Mutating a minibinder against a DUF6538 protein

The target is a DUF6538 domain-containing protein from Camelimonas lactis.

Target sequence: MVLSMARPFKHPKTGMYWFRRVVPKDLQALVGKREERRSLRTKDPAKAREAHSAVAAEVEAHWAALRSPALTLNNREIVALAGTVYAEMVAQFAGEPGSPSTWDHVLRIDQEFRQAGKLEEWNGAMVDTLLRRKALHVDATTRARLYDHESPRLSVP

Starting binder sequence: MIELFLKYFNKTDRKIFKYLFGKIQNRVKKGDYPISFEDIKKIAKKRKVKDVNAILYLLFKYFPGYL

Folding the sequences together gives this model.
């Protein structure tokens, strides 16, 4: 177990390395799967070992958070977390910030998903990624509020 | 629910978004290398996409950990 947990898994057909770890039985219902698998996005053994260590640390921190009681975050904490997502998006677009018409499209799209009651579908991947990276376990009410605040840049005065 | 936002894009932008979405989705399933924002920008500009940043925003929403 220890040796297999310390080594990337090399896919036999592609040569791509993967992180692979059995989810502890007590966490399988919360995680929703029996095994955590993530591509390390490299065919280089040395880079794979570095990426594996980083992913293992993130996974272990997230699992530790899931063993703690679910948190209810207040509005200030939710806005701060949503601002983290906004900062990441700004960094991705830093060289080419959108035009005013681009952000009008973004607003209309977000509103369409809100009006359809589909904010979880629209923002779920972003929220899940955020919670994993921050090693946070939050209750359903907090999760729903994060879906609602995913676009804090639109409400900033 | 891709159709909820495609009505705000012209025909070219819709076509290129669908192409990029499928390309990225397939690479995610295979555990392949990420496609950089720069490569996506180059493809979109070469194909004369009108609103490149809106397409990037949509792709980021669907694939936040991949791009």
């Amino acid at each position: 177990m220890v040796l297999s947990m310390a080594r990337p898994f090399k896919h036999p057909k592609t040569g791509m390395y993967w992180f692979r770890r059995v989810v502890p039985k007590d966490l399988q219902a919360l995680v929703g799967k029996r095994e955590e698998r993530r591509s390390l996005r490299t065919k280089d053994p040395a880079k794979a070992r570095e990426a594996h260590s980083a992913v293992a640390a993130e996974v272990e921190a997230h699992w530790a958070a899931l063993r703690s009681p679910a948190l209810t975050l207040n509005n200030r904490e939710i806005v701060a977390l949503a601002g983290t997502v906004y900062a990441e998006m700004v960094a991705q677009f830093a060289g080419e910030p959108g035009s005013p018409s681009t952000w009008d499209h973004v607003l209309r799209i977000d509103q369409e998903f809100r009006q359809a009651g589909k904010l979880e579908e629209w923002n779920g991947a972003m929220v899940d990624t955020l919670l994993r990276r921050k090693a946070l376990h939050v209750d359903a009410t907090t999760r729903a509020r994060l879906y609602d605040h995913e676009s804090p840049r639109l409400s900033v005065p | 629910m891709i159709e909820l936002f495609l009505k705000y894009f012209n025909k070219t932008d819709r076509k290129i978004f669908k192409y990029l979405f499928g390309k990225i989705q397939n690479r995610v399933k295979k555990g392949d290398y990420p496609i950089s924002f720069e490569d996506i920008k180059k493809i979109a500009k070469k194909r004369k996409v009108k609103d490149v940043n809106a397409i990037l925003y949509l792709l980021f929403k669907y694939f936040p950990g991949y791009l």

All structures and outcomes described here are computed predictions, not experimental measurements.

The first design mutates binder Lys41 to Arg, and predicted affinity is maintained. In the binder's third helix, the lysine lies against target Glu96. Arginine adds a salt bridge there and a hydrogen bond to the backbone of target Gln92, but exposed polar contacts compete with water and may be worth little. The starting sequence remains the working design.

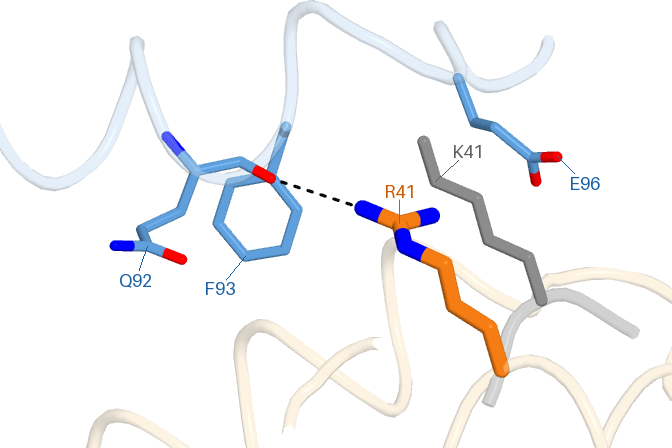
Binder Lys41 to Arg near target Gln92, Phe93 and Glu96, with the old side chain gray, the new one orange and target residues blue. Throughout, dashed lines are the polar contacts of just the one model drawn; the description keeps to bonds found in a majority of the models.

Next come Asn53 to Tyr and Ala54 to Ile, in the binder's fourth helix, and the computed verdict is improved binding. Both original residues only graze the target. Tyrosine now rests against target Glu96 and Gly98, while isoleucine reaches target His105 and Ile109. The larger side chains probably fill underused space, though their contributions cannot be separated. Both enter the working design.

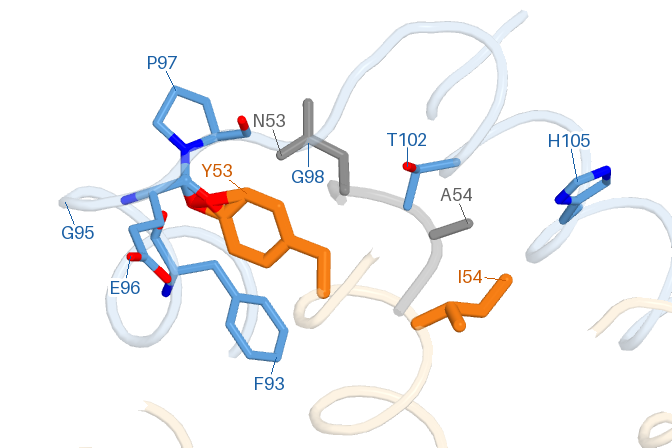
Binder Asn53 to Tyr and Ala54 to Ile, near target Glu96, Gly98, Thr102 and His105.

After Phe37 to Tyr, the binder is predicted to bind more loosely. This third-helix ring sits against target Gln92 and Phe93, and tyrosine keeps that arrangement while adding a hydrogen bond to Gln92. Perhaps the bond does not repay stripping water from the hydroxyl, or the loss of binder Ile54's contact with target Ile109 matters. Phe37 stays.

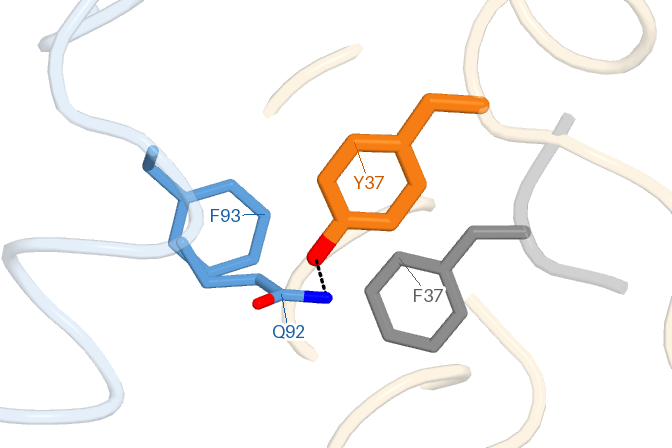
Binder Phe37 to Tyr beside target Gln92 and Phe93.

For Met1 to Phe with Leu56 to Asp, the predicted effect on binding is strongly unfavorable. Binder Met1 had a backbone hydrogen bond to target Glu121, and Leu56, in the fourth helix, leaned on target Phe93. The mutant cannot be placed reliably, so it has no new contacts to interpret. A carboxylate against an aromatic face is the likelier culprit, but neither mutation is tested alone. Both are dropped.

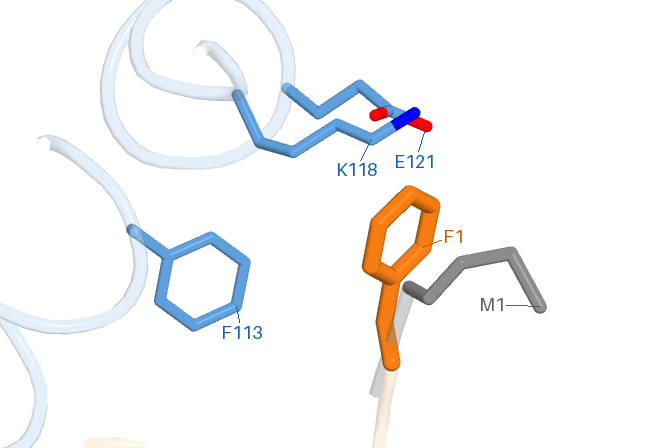
Binder Met1 to Phe near target Phe113, Lys118 and Glu121.

Grafting Leu58 to Ile and Phe60 to Lys onto the working design improves its modelled grip. In the fourth helix, Ile58 keeps the leucine's contact with target Trp122 but lets go of target Ile109. Lys60 trades the ring's contacts with target Met89 and Met126 for a hydrogen bond to target Gln92, which the backbone of binder Leu67 also engages. This edge of the site may suit a long chain with a polar tip, although either mutation could be responsible. Both are kept.

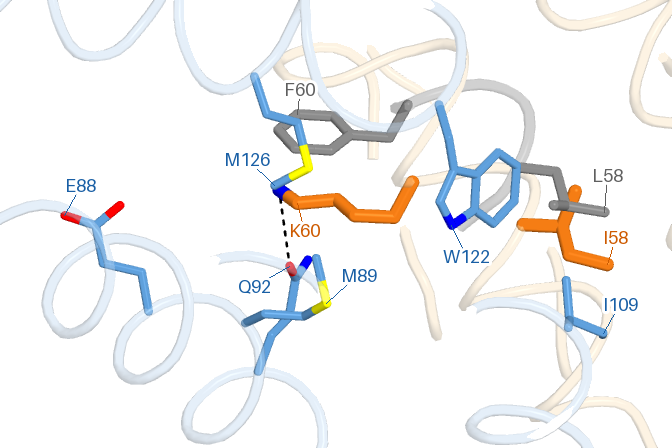
Binder Phe60 to Lys and Leu58 to Ile, near target Met89, Gln92, Ile109, Trp122 and Met126.

With Pro34 to Thr and Tyr57 to Phe, predicted affinity falls below that of the working design. The binder's loop proline touched target Arg41, whereas threonine only brushes target Met16. In the fourth helix, Phe57 still nestles among target Met89, Val106 and Trp122 and adds Phe93, but loses the tyrosine's hydrogen bond to target Asp110. A floppier loop or the missing hydroxyl could explain the decline, and neither mutation is retained.

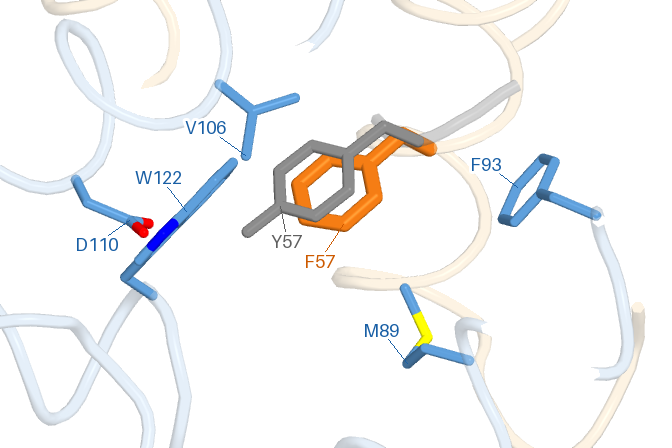
Binder Tyr57 to Phe among target Met89, Phe93, Val106, Asp110 and Trp122.

The computed verdict on Tyr53 to Thr with Gly65 to Gln is improved binding. Tyr53 already touched target Phe93, Glu96 and Gly98. The smaller threonine also reaches target Pro97, Thr102 and Trp103, and hydrogen-bonds to the backbone of Glu96 and Gly98, suggesting a closer fit to this loop. In the binder's tail, Gln65 swaps glycine's backbone bond to target Arg41 for a hydrogen bond to target Arg132. The pair joins the working design, even though binder Tyr57 loses its bond to target Asp110, which therefore seems dispensable here.

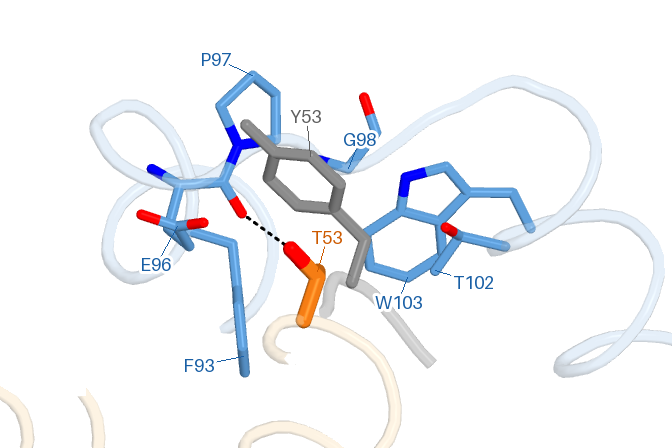
Binder Tyr53 to Thr among target Phe93, Glu96, Pro97, Gly98, Thr102 and Trp103.

After Ile58 to Leu and Pro64 to Tyr, the binder is expected to bind more loosely. Leu58 regains target Ile109 alongside Trp122. The proline, just past the fourth helix, lay on target Ala125 and Met126, while tyrosine spreads over target Met89, Met126 and Thr129. Binder Lys60 also loses its bond to target Gln92, so the bulky ring may be disturbing its neighbors. The working design is unchanged.

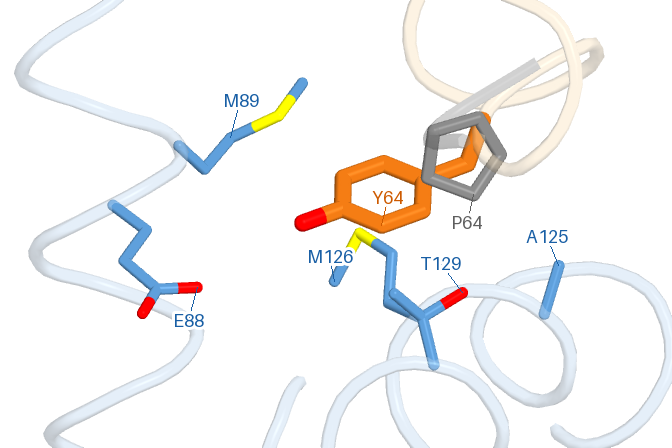
Binder Pro64 to Tyr near target Met89, Ala125, Met126 and Thr129.

Asp51 to Thr together with Thr53 to Lys has a strongly unfavorable predicted effect. Binder Asp51, just before the fourth helix, hydrogen-bonded to target Thr102, and Thr53 was tucked against the neighboring target loop. Neither replacement holds a stable contact, and the binder shifts position. The pair seems to remove an anchor built from short polar side chains, and it is discarded.

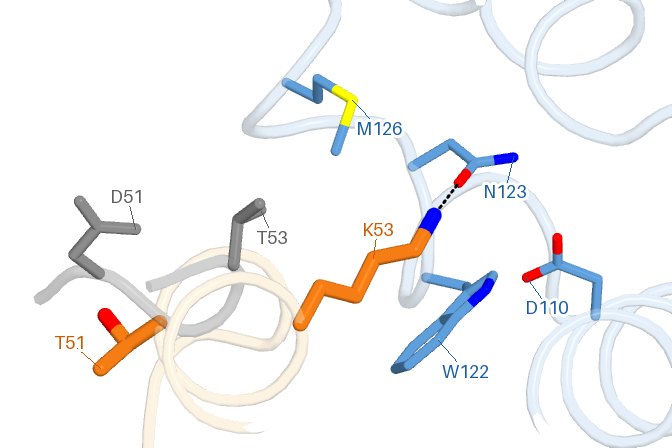
Binder Thr53 to Lys and Asp51 to Thr, with the old binder superposed on the new pose, near target Asp110, Trp122, Asn123 and Met126.

Putting Phe37 to Trp into the working design leaves its modelled grip unchanged. Tryptophan covers target Gln92 and Phe93 just as phenylalanine does. There appears to be room for a larger ring, which argues against size as tyrosine's problem, but there is no gain and Phe37 stays.

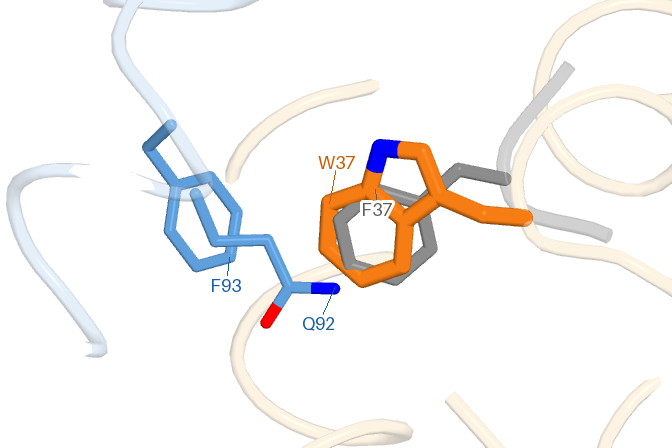
Binder Phe37 to Trp beside target Gln92 and Phe93.

Following Pro64 to Leu, predicted affinity drops sharply. Leucine touches the same target residues, Ala125 and Met126, so local contacts do not explain the loss. Farther away, binder Tyr8, Gly31 and Tyr33 lose contacts while others form. Given the earlier decline with tyrosine here, I suspect that proline's constrained backbone sets the shape of the tail. It is retained.

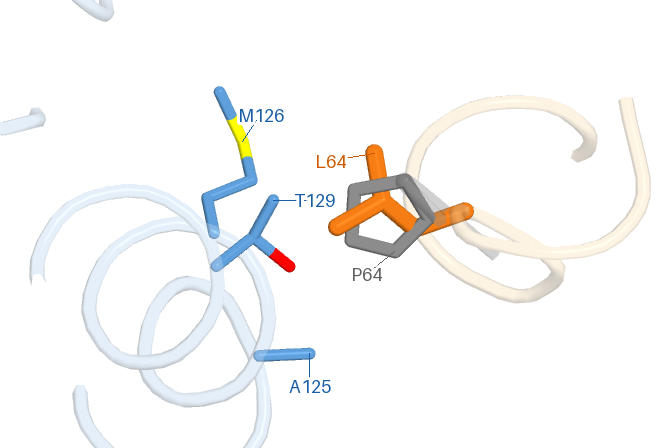
Binder Pro64 to Leu near target Ala125, Met126 and Thr129.

For Pro34 to Thr with Lys61 to Val, the computed verdict is greatly reduced binding. The binder's loop residue leaves target Ser39 and Arg41 for Thr14. In the fourth helix, Val61 keeps target Trp122 and adds Met126, but cannot make the lysine's hydrogen bond to target Asn123. Both designs containing Thr34 fare worse, which casts suspicion on it, though valine is also a poor helix former. Neither mutation is kept.

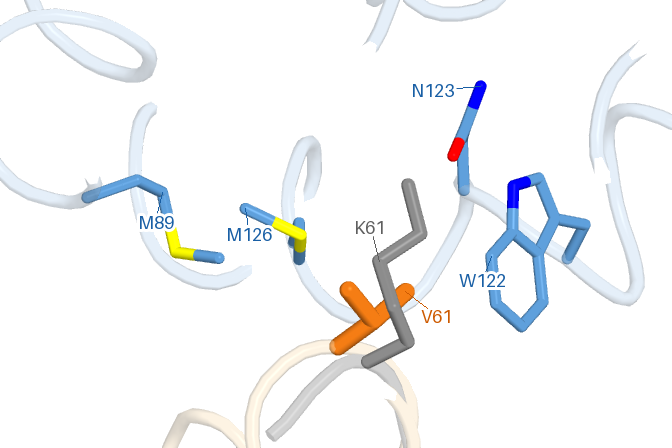
Binder Lys61 to Val near target Met89, Trp122, Asn123 and Met126.

After Tyr33 to Asp and Lys61 to Ile, the binder is expected to bind about as before. The loop tyrosine rested on target Met16 and Arg41, whereas aspartate keeps Met16 and hydrogen-bonds to target Thr14 and Trp18. Ile61 stays on target Trp122 without the bond to Asn123. Either that bond matters little or the new loop contacts offset its loss. The working design stands.

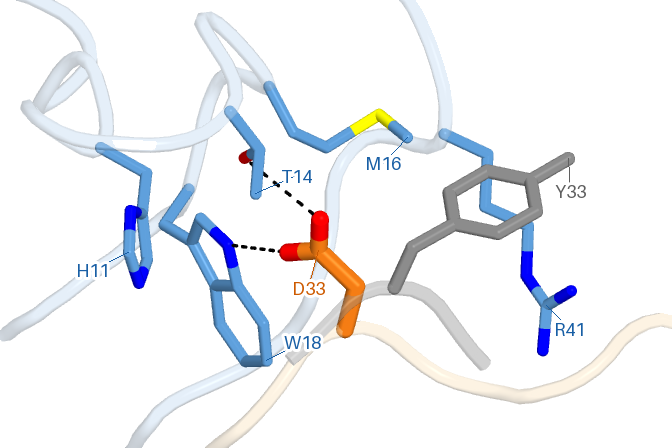
Binder Tyr33 to Asp near target His11, Thr14, Met16, Trp18 and Arg41.

The predicted effect of Tyr62 to Phe is neutral. Either ring, at the end of the binder's fourth helix, lies against target Trp122, so the hydroxyl seems to add little. Tyr62 remains.

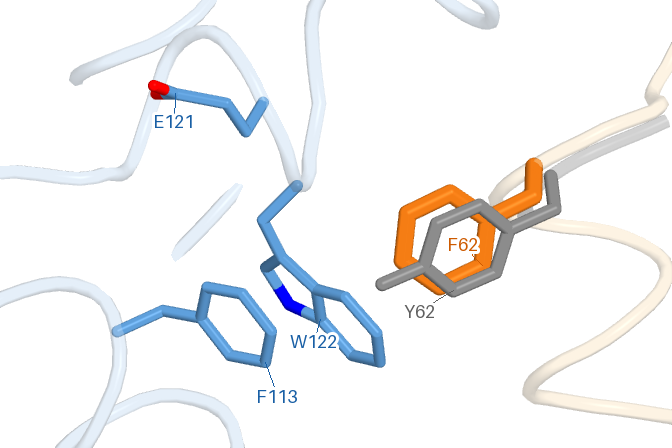
Binder Tyr62 to Phe near target Phe113, Glu121 and Trp122.

Adding Tyr8 to Glu and Tyr57 to Ser greatly loosens the modelled grip. Tyr8, in the binder's first helix, lay along target His105, Arg108 and Ile109 and hydrogen-bonded to target Glu112. Binder Tyr57 sat among target Met89, Phe93, Trp103 and Val106. No reliable placement emerges for the mutant. Serine would probably leave a cavity, and glutamate would put like charge beside Glu112, but their shares of the damage are unknown. Both tyrosines stay.

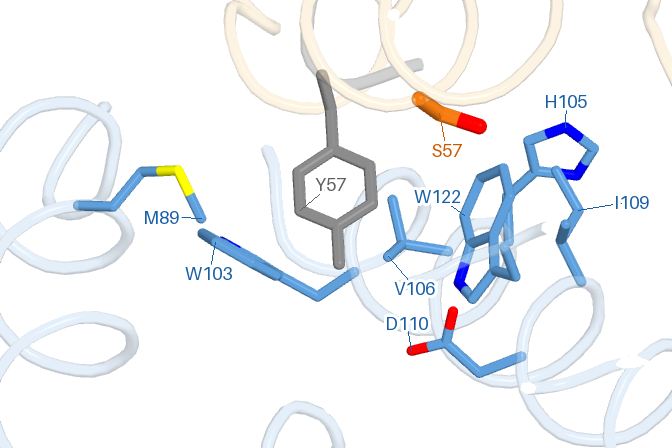
Binder Tyr57 to Ser among target Met89, Trp103, Val106 and Trp122.

With Phe37 to Lys and Thr53 to Tyr, predicted affinity decreases steeply. The binder adopts a different pose, in which Lys37 has no lasting contact and Tyr53 leaves the target's loop around Glu96 for His105, Val106 and Ile109. Tyrosine was accommodated at position 53 earlier, so losing the ring against target Phe93 may be the larger problem. Both mutations are set aside.

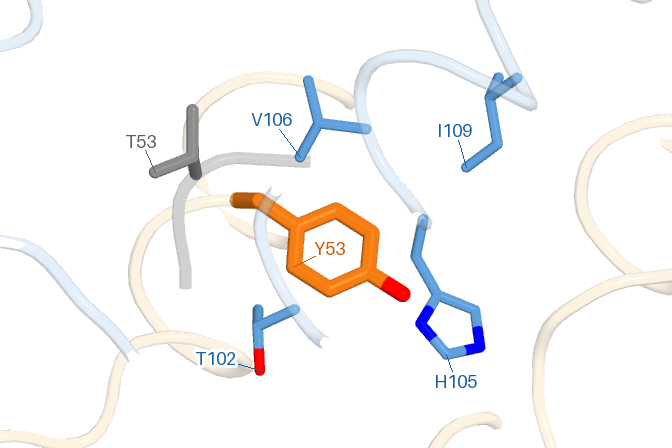
Binder Thr53 to Tyr, with the old binder superposed on the new pose, near target Thr102, His105, Val106 and Ile109.

The computed verdict on Leu4 to Val with Gly31 to Phe is reduced binding. In the binder's first helix, valine fails to hold the leucine's contact with target Phe113, probably because it is shorter. In the loop, Phe31 gives up glycine's backbone bond to target Trp18 and only skims target His11 and Thr14. Either change could be costly, and neither is carried forward.

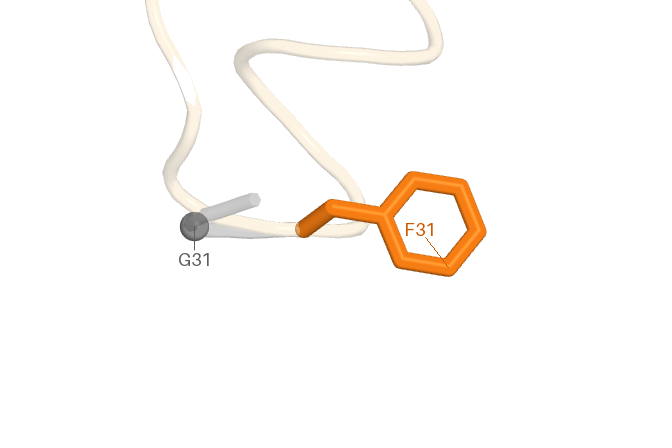
Binder Gly31 to Phe, with the old binder superposed on the new pose and no target residue near enough to draw.

After Ile54 to Leu, the binder is predicted to bind more tightly. Both side chains lie against target His105, and a few contacts elsewhere disappear, so the contacts do not account for the gain. Leucine's greater preference for helices may help. It enters the working design.

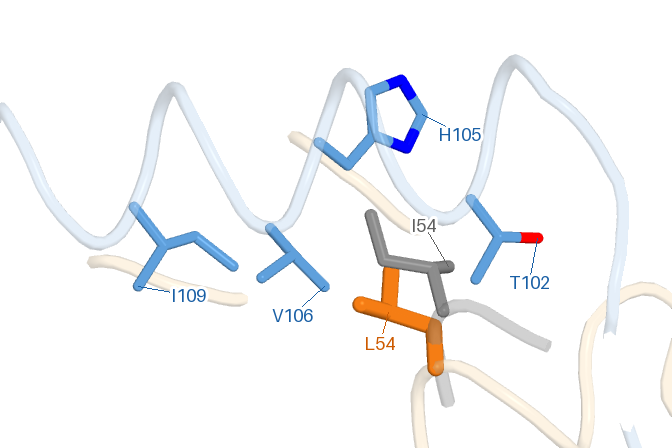
Binder Ile54 to Leu near target Thr102, His105, Val106 and Ile109.

This last design is the best overall, with a confidently modelled interface and far better predicted binding than the start. Its net mutations are Asn53 to Thr, Ala54 to Leu, Leu58 to Ile, Phe60 to Lys and Gly65 to Gln.

Final binder sequence: MIELFLKYFNKTDRKIFKYLFGKIQNRVKKGDYPISFEDIKKIAKKRKVKDVTLILYILKKYFPQYL

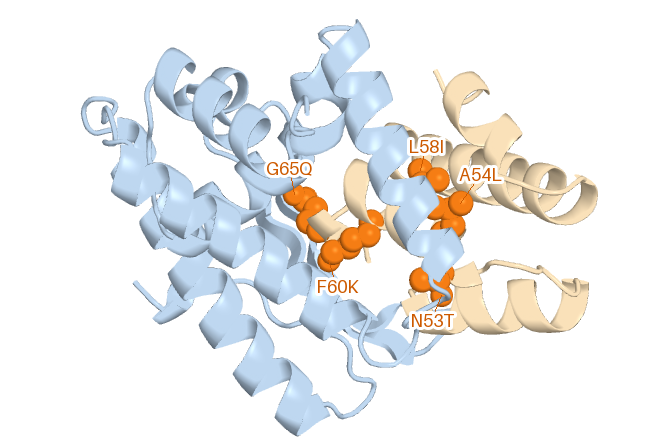
The final complex, with the target pale blue, the binder pale orange and side chains that differ from the start shown as orange spheres.

The predictions favor a binder that covers the target's nonpolar helical surface with its first and fourth helices. Binder Tyr57 fills the space among target Met89, Phe93, Trp103, Val106 and Trp122. Leu56 and a phenylalanine or tryptophan at position 37 cover target Phe93, while Ile58 and an aromatic residue at 62 meet target Trp122. Leu4, Phe5 and Tyr8 cover the stretch from target His105 to Phe113, and leucine is preferred over isoleucine at 54, against target His105.

Around that core, the favored designs have a small hydroxyl-bearing residue at 53 for the target backbone at Glu96 and Gly98, Asp51 for target Thr102, and long polar side chains at 60 and 65 for target Gln92 and Arg132. Much of this evidence comes from paired mutations, so individual assignments are tentative. The predictions argue against replacing Pro64 and probably Pro34, putting tyrosine at 37, shrinking the core side chains, or introducing charge at 8, 37, 53 or 56. An extra hydrogen bond or salt bridge is not, by itself, enough to improve predicted binding.